The surface of EspL that this nanobody covers is part helix and part strand, with loops alongside. EspL is an ESX-1 secretion-associated protein from Mycolicibacterium. All structures and binding effects described here come from computation, and none has been measured at the bench.

Target sequence: MTEQQFPQHPRVTETMDLINHAMALYDRLIEAQNTNSTTATDSTKTVAVTVNHFRWLTGVWIAPGTRTIGAAAFNKRLAEALANANALAQESADAIEAEHTRELDIAQRKVEEMVARYEGAPPSAVSAPVALPTLPTATPAASNDRW

Starting nanobody: QVQLVESGGGSVQAGGSLRLSCAASGNTSNILSMGWFRQAPGKEREGVAALIDIDGKTYYADSVKGRFTVSLDNAKNTVYLQMNSLKPEDTALYYCAAARFWTKYNPLLEAIIKYWGQGTQVTVSA

In silico complex, binder last:
């Protein structure tokens, strides 16, 4: 019974849901890295700089009143903020990767739990070879839904 | 180095309020973000609220949005967490946290935190 008139076997549906979830997690990691930005400030907290994942300058913030310090002082603060943002951008990328590794490990544990529940292959009518997803191990974490 | 000292924890009945304080001392010149994390018994530590020092923008976990307010007194280098409408689920050890940068991905991301307080206990009874 493989025609569209009948529902798929429950194991096939559950397996596809887990695969789709794992694929979505990988897509989220790629998107998070590609859209990542890092903001840091100078030591006076009057100039802040934002850089993207290519380390391109995408934003500058200046505290009210800062423009009166003159061009030389402003340039010095801007250079410091940019240096800080560049130095911290790798830490920002590493933090995102670490968060997604944890989520991927949760998904892997769900696959392992599903395999344990079903104890081997389904009956031969459903047993056509289908690779189960394999996912890296991670520590469980808070939900990411809130952003 | 930066030291963070929390105060204001305690016990309260459900529906009550508490205000946590965190005083930052030392070389705070590189701190861009301050906030609060919490850890309930048997659970992982989670972000609660964060405030970006330079523009005052705030971020909240969905579980506390509308009930908790984070604020900063720049003159005292002190961040506050006003907790209203407290629930038993809010029972946790609350940590003050500070970071040297901000990232758009997740302002409440534990991995960006450089400095931690020792924590203050909040207990909410039914």
């Amino acid at each position: 019974m493989t025609e569209q008139q009948f529902p798929q076997h429950p194991r096939v549906t559950e397996t596809m849901d887990l695969i789709n979830h794992a694929m979505a997690l990988y897509d989220r990691l790629i998107e998070a890295q590609n859209t990542n930005s890092t903001t840091a400030t100078d030591s006076t907290k009057t100039v802040a700089v934002t850089v993207n994942h290519f380390r391109w300058l995408t934003g500058v913030w200046i505290a009210p009143g800062t423009r009166t310090i003159g061009a030389a002082a402003f340039n010095k603060r801007l250079a410091e903020a940019l240096a800080n943002a560049n130095a911290l951008a790798q830490e920002s990328a590493d933090a995102i990767e670490a968060e997604h590794t944890r989520e991927l490990d949760i998904a892997q544990r769900k696959v392992e739990e599903m395999v344990a529940r079903y104890e081997g292959a389904p009956p031969s009518a459903v047993s056509a070879p289908v690779a189960l997803p394999t996912l890296p191990t991670a520590t469980p974490a808070a939900s990411n839904d809130r952003w | 180095q930066v030291q963070l000292v929390e105060s204001g924890g305690g016990s309260v009945q459900a529906g009550g309020s508490l205000r946590l304080s965190c005083a930052a001392s030392g070389n705070t010149s590189n701190i861009l973000s301050m906030g609060w994390f919490r850890q309930a018994p048997g659970k992982e530590r989670e972000g609660v609220a964060a405030l970006i020092d330079i523009d005052g923008k705030t971020y909240y976990a969905d579980s506390v949005k509308g009930r908790f307010t984070v604020s900063l007194d720049n003159a005292k280098n002190t961040v506050y967490l006003q907790m209203n409408s407290l629930k038993p689920e809010d029972t946790a050890l609350y940590y003050c946290a500070a970071a040297r940068f901000w990232t758009k991905y997740n302002p409440l991301l534990e991995a960006i935190i450089k400095y931690w307080g020792q924590g203050t206990q909040v207990t909410v009874s039914a």

Residues are numbered sequentially along each chain, without an antibody numbering scheme. In the starting model, CDR3 lies across the target's helices and the strand containing Thr38 and Thr39, while CDR1 and CDR2 reach the target's Thr41, Ser43, Lys45 and Trp61. Each trial makes replacements in the parent sequence, meaning the best design so far, and is compared with it.

The first trial combines D53Y and L109I. Asp53 in CDR2 forms a salt bridge with the target's Lys45, and Leu109 in CDR3 rests against the target's Ala95 and Glu99. Predicted binding is greatly reduced. The variant cannot be placed reliably on the target. Tyrosine gives up the charge pairing and isoleucine branches closer to the backbone, so either could be responsible.

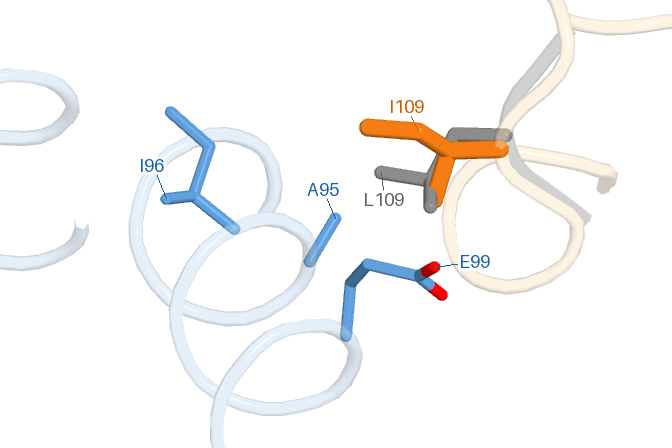
L109I beside target residues Ala95, Ile96 and Glu99, with the old side chain in gray, the new one in orange and the target in blue. Dashes in these pictures mark polar contacts in a single prediction; the text goes by what most predictions agree on, which may be fewer bonds.

Next come W102N and A111L, both in CDR3. Trp102 lies against the target's Thr39, their backbones hydrogen-bonded, and Ala111 touches the target's Ala95. The modelled interaction gets much weaker, and no dependable pose emerges. Asparagine may offer too little packing surface, or leucine may crowd the helix.

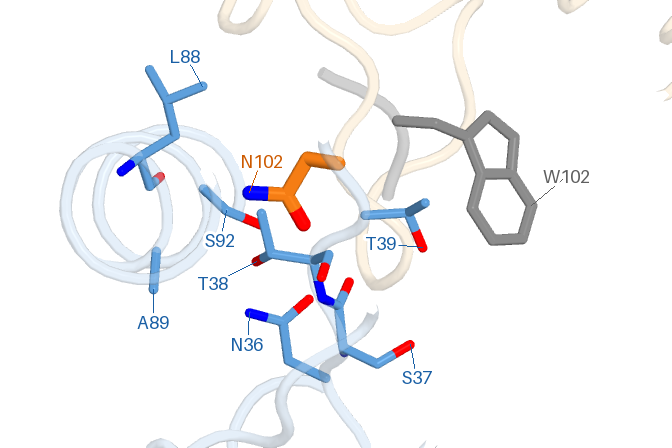
W102N laid onto the parent's pose, near target residues Thr38, Thr39 and Leu88.

Another CDR3 trial pairs T103I with N106H. Thr103 hydrogen-bonds to the target's Asn36, Ser92 and the backbone of Ser37, whereas Asn106 only grazes its Trp147. The pair is predicted to diminish binding sharply, leaving the pose uncertain. Losing the hydroxyl at 103 in such polar surroundings is a plausible cause, though histidine may contribute.

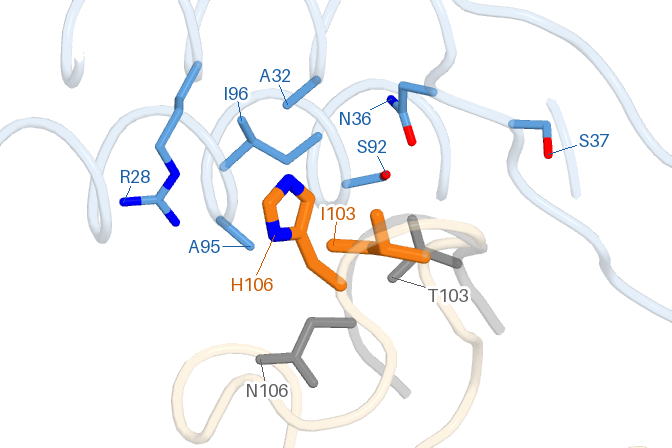
T103I and N106H with target residues including Asn36, Ser37 and Ser92.

I54T alters a CDR2 residue that sits against the target's Trp61. Predicted binding is reduced. Threonine still touches the tryptophan, but the nanobody shifts position. A smaller, more polar side chain probably covers the aromatic ring less well.

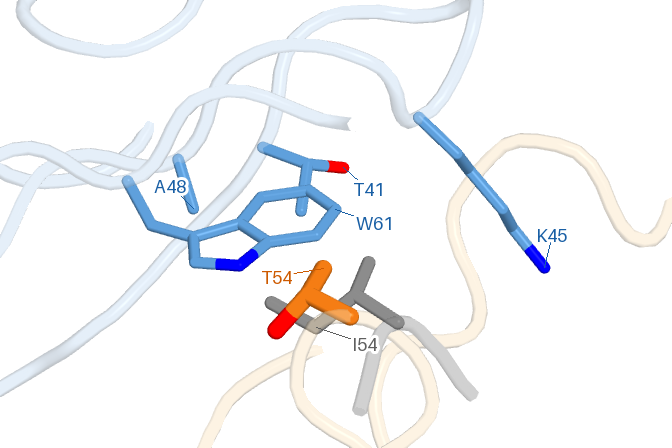
I54T near target residues Lys45, Ala48 and Trp61.

Y105W enlarges a CDR3 ring that contacts the target's Ala32, Ile96 and His100 and hydrogen-bonds to that histidine. The modelled interaction gets weaker, with no trustworthy placement. Tryptophan is aromatic too, but its greater width and lack of a hydroxyl may suit the site poorly.

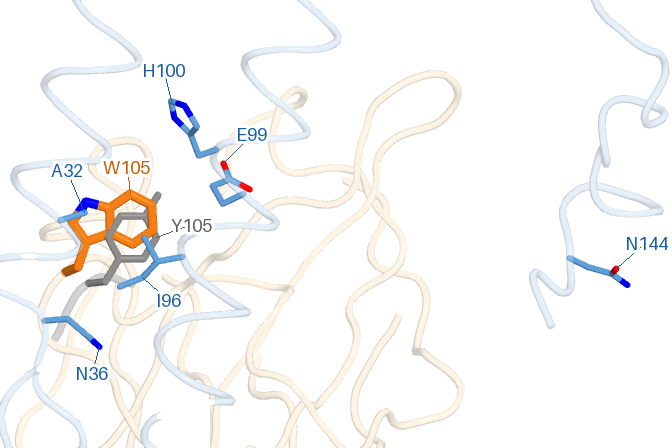
Y105W among target residues Ala32, Asn36, Ile96 and His100.

I54L and N106Y are tried together, replacing the isoleucine on the target's Trp61 and the asparagine that brushes its Trp147. They are predicted to diminish binding. The pose is too uncertain to show whether leucine's different shape or tyrosine's bulk is the cause.

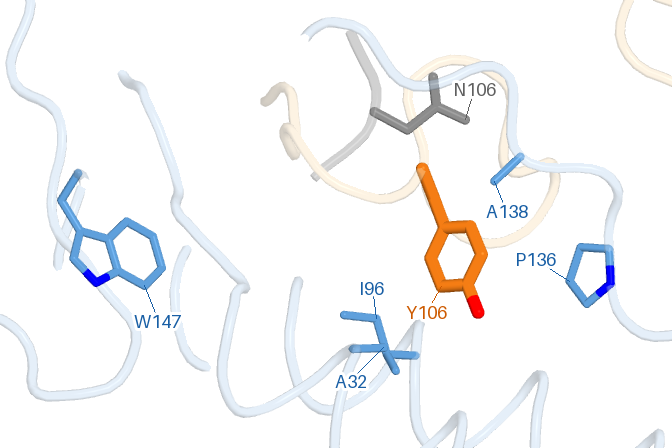
N106Y with target residues including Ile96, Pro136 and Trp147.

The following trial makes S29G in CDR1 and K104S in CDR3. Ser29 leans on the target's Ser43, and Lys104 makes only slight contact with its Ser37. Predicted binding is improved, and both replacements enter the parent sequence. Ser104 forms hydrogen bonds with the target's Ser37, including a backbone-to-backbone one, while Gly29 just skims the target from Thr41 to Lys45. The binder's Thr28 and Thr103 lose their bonds to Lys45 and Ser37, respectively. A short polar residue probably lets CDR3 settle against the target loop, but the glycine's share cannot be separated out.

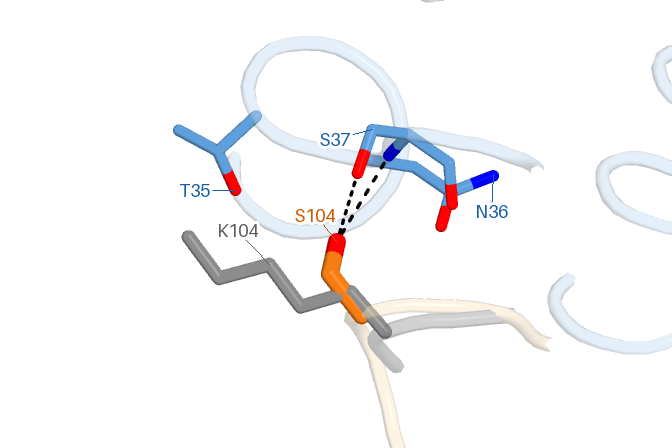
K104S beside target residues Thr35, Asn36 and Ser37.

L109H puts a polar ring in place of the leucine on the target's Ala95 and Glu99. The modelled interaction gets weaker. Histidine touches and hydrogen-bonds to Glu99, and the binder's Tyr105 gains contact with the target's Asn36. However, the Ala95 contact disappears, as does the packing of the binder's Asp53 on Lys45. The new hydrogen bonds apparently do not make up for lost nonpolar contact.

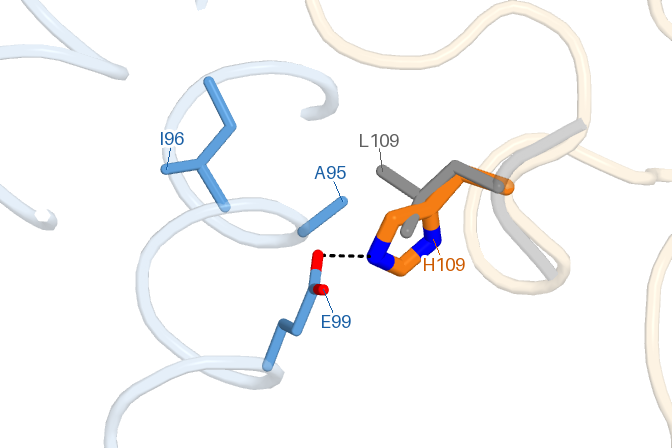
L109H beside target residues Ala95, Ile96 and Glu99.

F101L replaces a CDR3 ring that touches the target's Thr38, Leu88, Glu91 and Ser92. This is predicted to boost binding, and Leu101 is carried forward. Leucine keeps those contacts except Glu91, and the binder's Tyr105 gains hydrogen bonds to the target's Asn36 and Glu99. A smaller hydrophobic side chain may fit better between strand and helix.

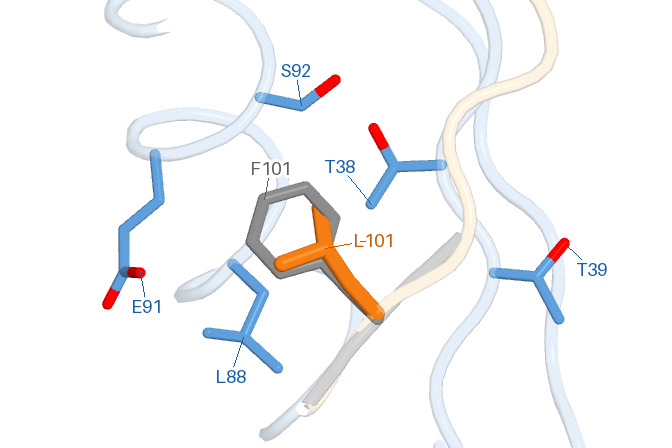
F101L among target residues Thr38, Leu88, Glu91 and Ser92.

I54T returns alongside L101R. In the parent sequence, Ile54 meets the target's Trp61 and Leu101 meets its Thr38, Leu88 and Ser92. Predicted binding is strongly reduced, and the model finds no reliable arrangement. I54T was already unfavorable alone in an earlier parent, and a long, charged arginine in a partly nonpolar site probably adds to the cost.

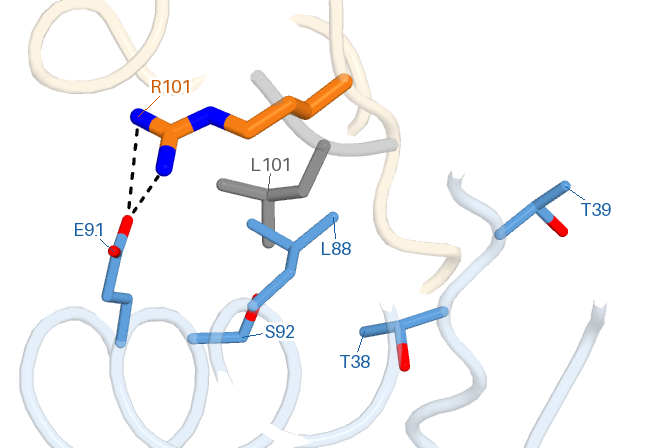
L101R among target residues Thr38, Leu88, Glu91 and Ser92.

L109G removes a side chain that now spans the target's Ala95, Ile96 and Glu99. The modelled interaction gets far weaker. Glycine makes no lasting contact with the target and may also loosen CDR3. Together with the histidine result, this suggests that the helix needs nonpolar cover here.

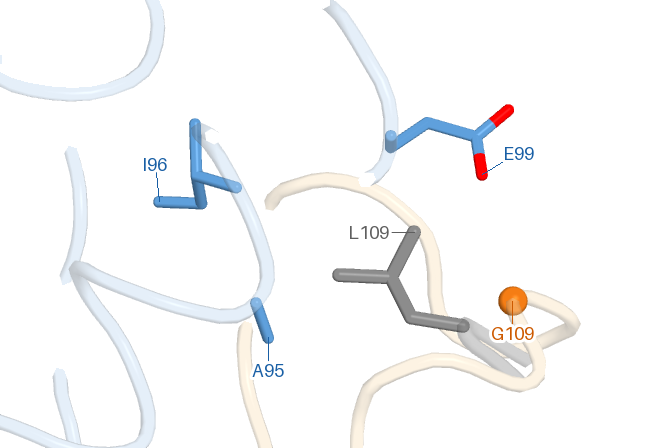
L109G beside target residues Ala95, Ile96 and Glu99.

R100H and I112P both fall in CDR3. Arg100 lies along the target's Leu88 and forms a salt bridge with its Glu91, while Ile112 is at the fringe of its Ala95. A large drop in binding is predicted, with no credible pose. Histidine is shorter and mostly uncharged, so it is unlikely to keep the salt bridge, and proline could distort the loop.

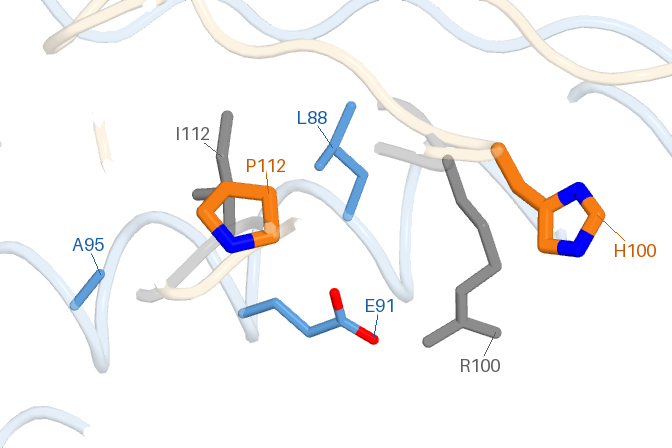
R100H and I112P near target residues Leu88, Glu91 and Ala95.

D55P in CDR2 is combined with N106M in CDR3. Asp55 has no consistent partner on the target, and Asn106 now lightly touches the target's Glu99. Predicted binding is greatly reduced. The nanobody moves, leaving Pro55 just within reach of the target's Trp61 and Met106 without a steady contact. The binder's Ile52 and Ser104 gain contacts, but its Arg100 loses both Leu88 and Glu91, and its Asp53 stops packing on Lys45. Replacements at the edge can apparently unseat central contacts, perhaps by reshaping a loop.

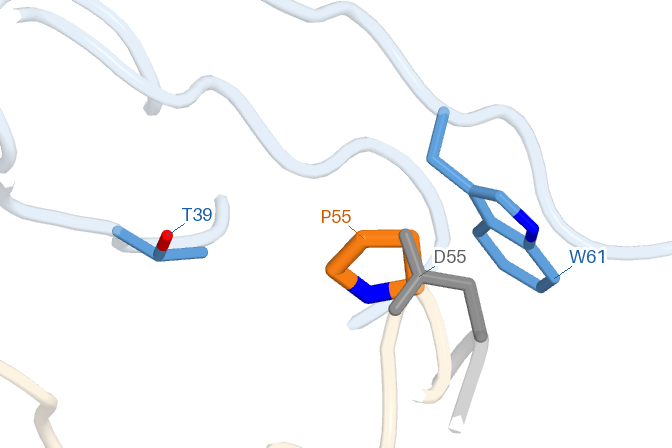
D55P near target residues Thr39 and Trp61, with the old binder laid onto the new pose.

T103S trims a methyl group from the threonine that hydrogen-bonds to the target's Asn36 and Ser92. The modelled interaction gets stronger, and Ser103 joins the parent sequence. Serine keeps the bond to Asn36 but not Ser92, and the binder's Tyr105 loses its bond to the target's Glu99. The contacts do not explain the gain, though a smaller residue may relieve crowding.

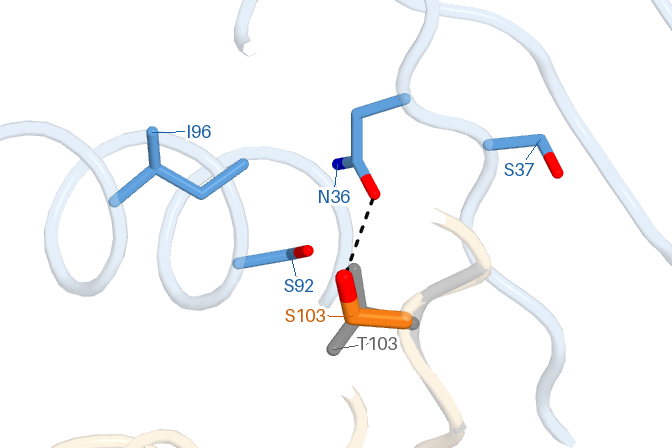
T103S among target residues Asn36, Ser37, Ser92 and Ile96.

S103K and Y105R bring positive charges into CDR3. Ser103 hydrogen-bonds to the target's Asn36, while Tyr105 nestles among its Ala32, Asn36, Ile96 and His100, bonding to the asparagine and the histidine. The combination is predicted to diminish binding severely. No pose is well supported, and either long, charged side chain could be a poor fit for these uncharged surroundings.

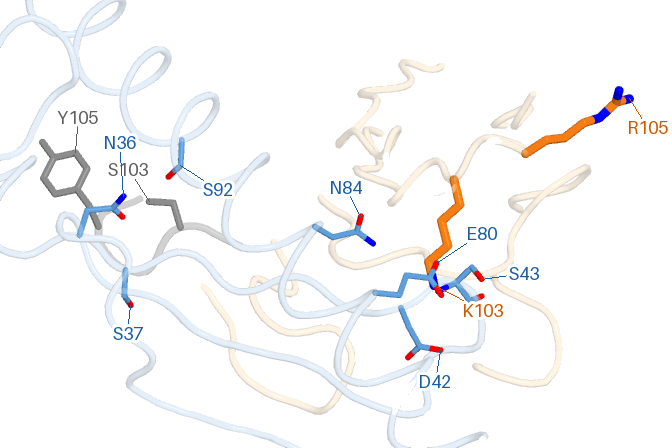
Y105R and S103K laid onto the parent's pose, with target residues including Asn36, Ser37 and Ser92.

Y105K replaces that same tyrosine alone, at its site among the target's Ala32, Asn36, Ile96 and His100. Predicted binding is again greatly reduced, and the placement is unreliable. Since tryptophan also fares worse than tyrosine, the site probably depends on the particular shape and hydroxyl of the phenol ring.

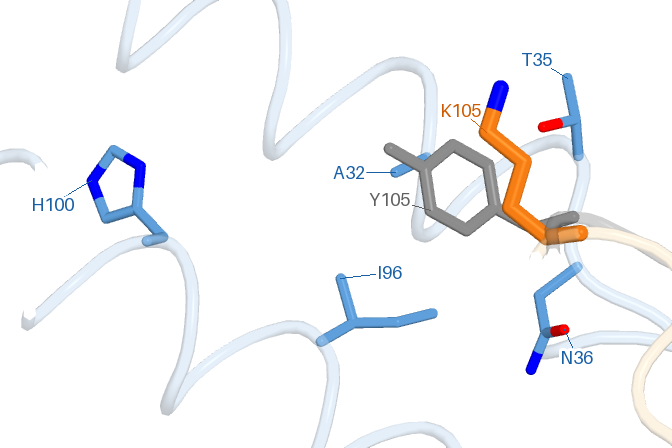
Y105K among target residues Ala32, Asn36, Ile96 and His100.

The best design carries S29G, F101L, T103S and K104S. Its interface is modelled with confidence, and its predicted binding is greatly improved over the starting nanobody.

Final sequence: QVQLVESGGGSVQAGGSLRLSCAASGNTGNILSMGWFRQAPGKEREGVAALIDIDGKTYYADSVKGRFTVSLDNAKNTVYLQMNSLKPEDTALYYCAAARLWSSYNPLLEAIIKYWGQGTQVTVSA

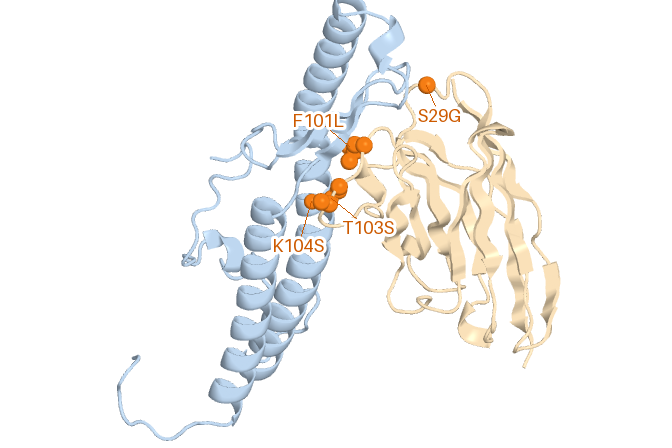
The final complex, with the target in pale blue, the binder in pale orange and side chains that differ from the start as orange spheres.

Against this target, the predictions favor a CDR3 with compact residues beside the strand and loop, and nonpolar cover on the helices. Single replacements support leucine at binder position 101 against Thr38 and Leu88, serine at 103 next to Asn36, tyrosine at 105 against Ala32, Ile96 and His100, and leucine at 109 across Ala95, Ile96 and Glu99. In CDR2, isoleucine at 54 is preferred to threonine on the target's Trp61.

The binder's Ser104, bonded to the target's Asn36 and Ser37, is favored only in company with Gly29. The models also retain the backbone pairing of the binder's Trp102 with Thr39, and salt bridges from its Asp53, Arg100 and framework Glu44 to the target's Lys45, Glu91 and Arg102, though no trial isolates these. The predictions disfavor histidine or glycine at 109 and tryptophan or lysine at 105. With less certainty, because the replacements came in pairs, they also argue against long, charged side chains at 101 and 103 and prolines at 55 and 112.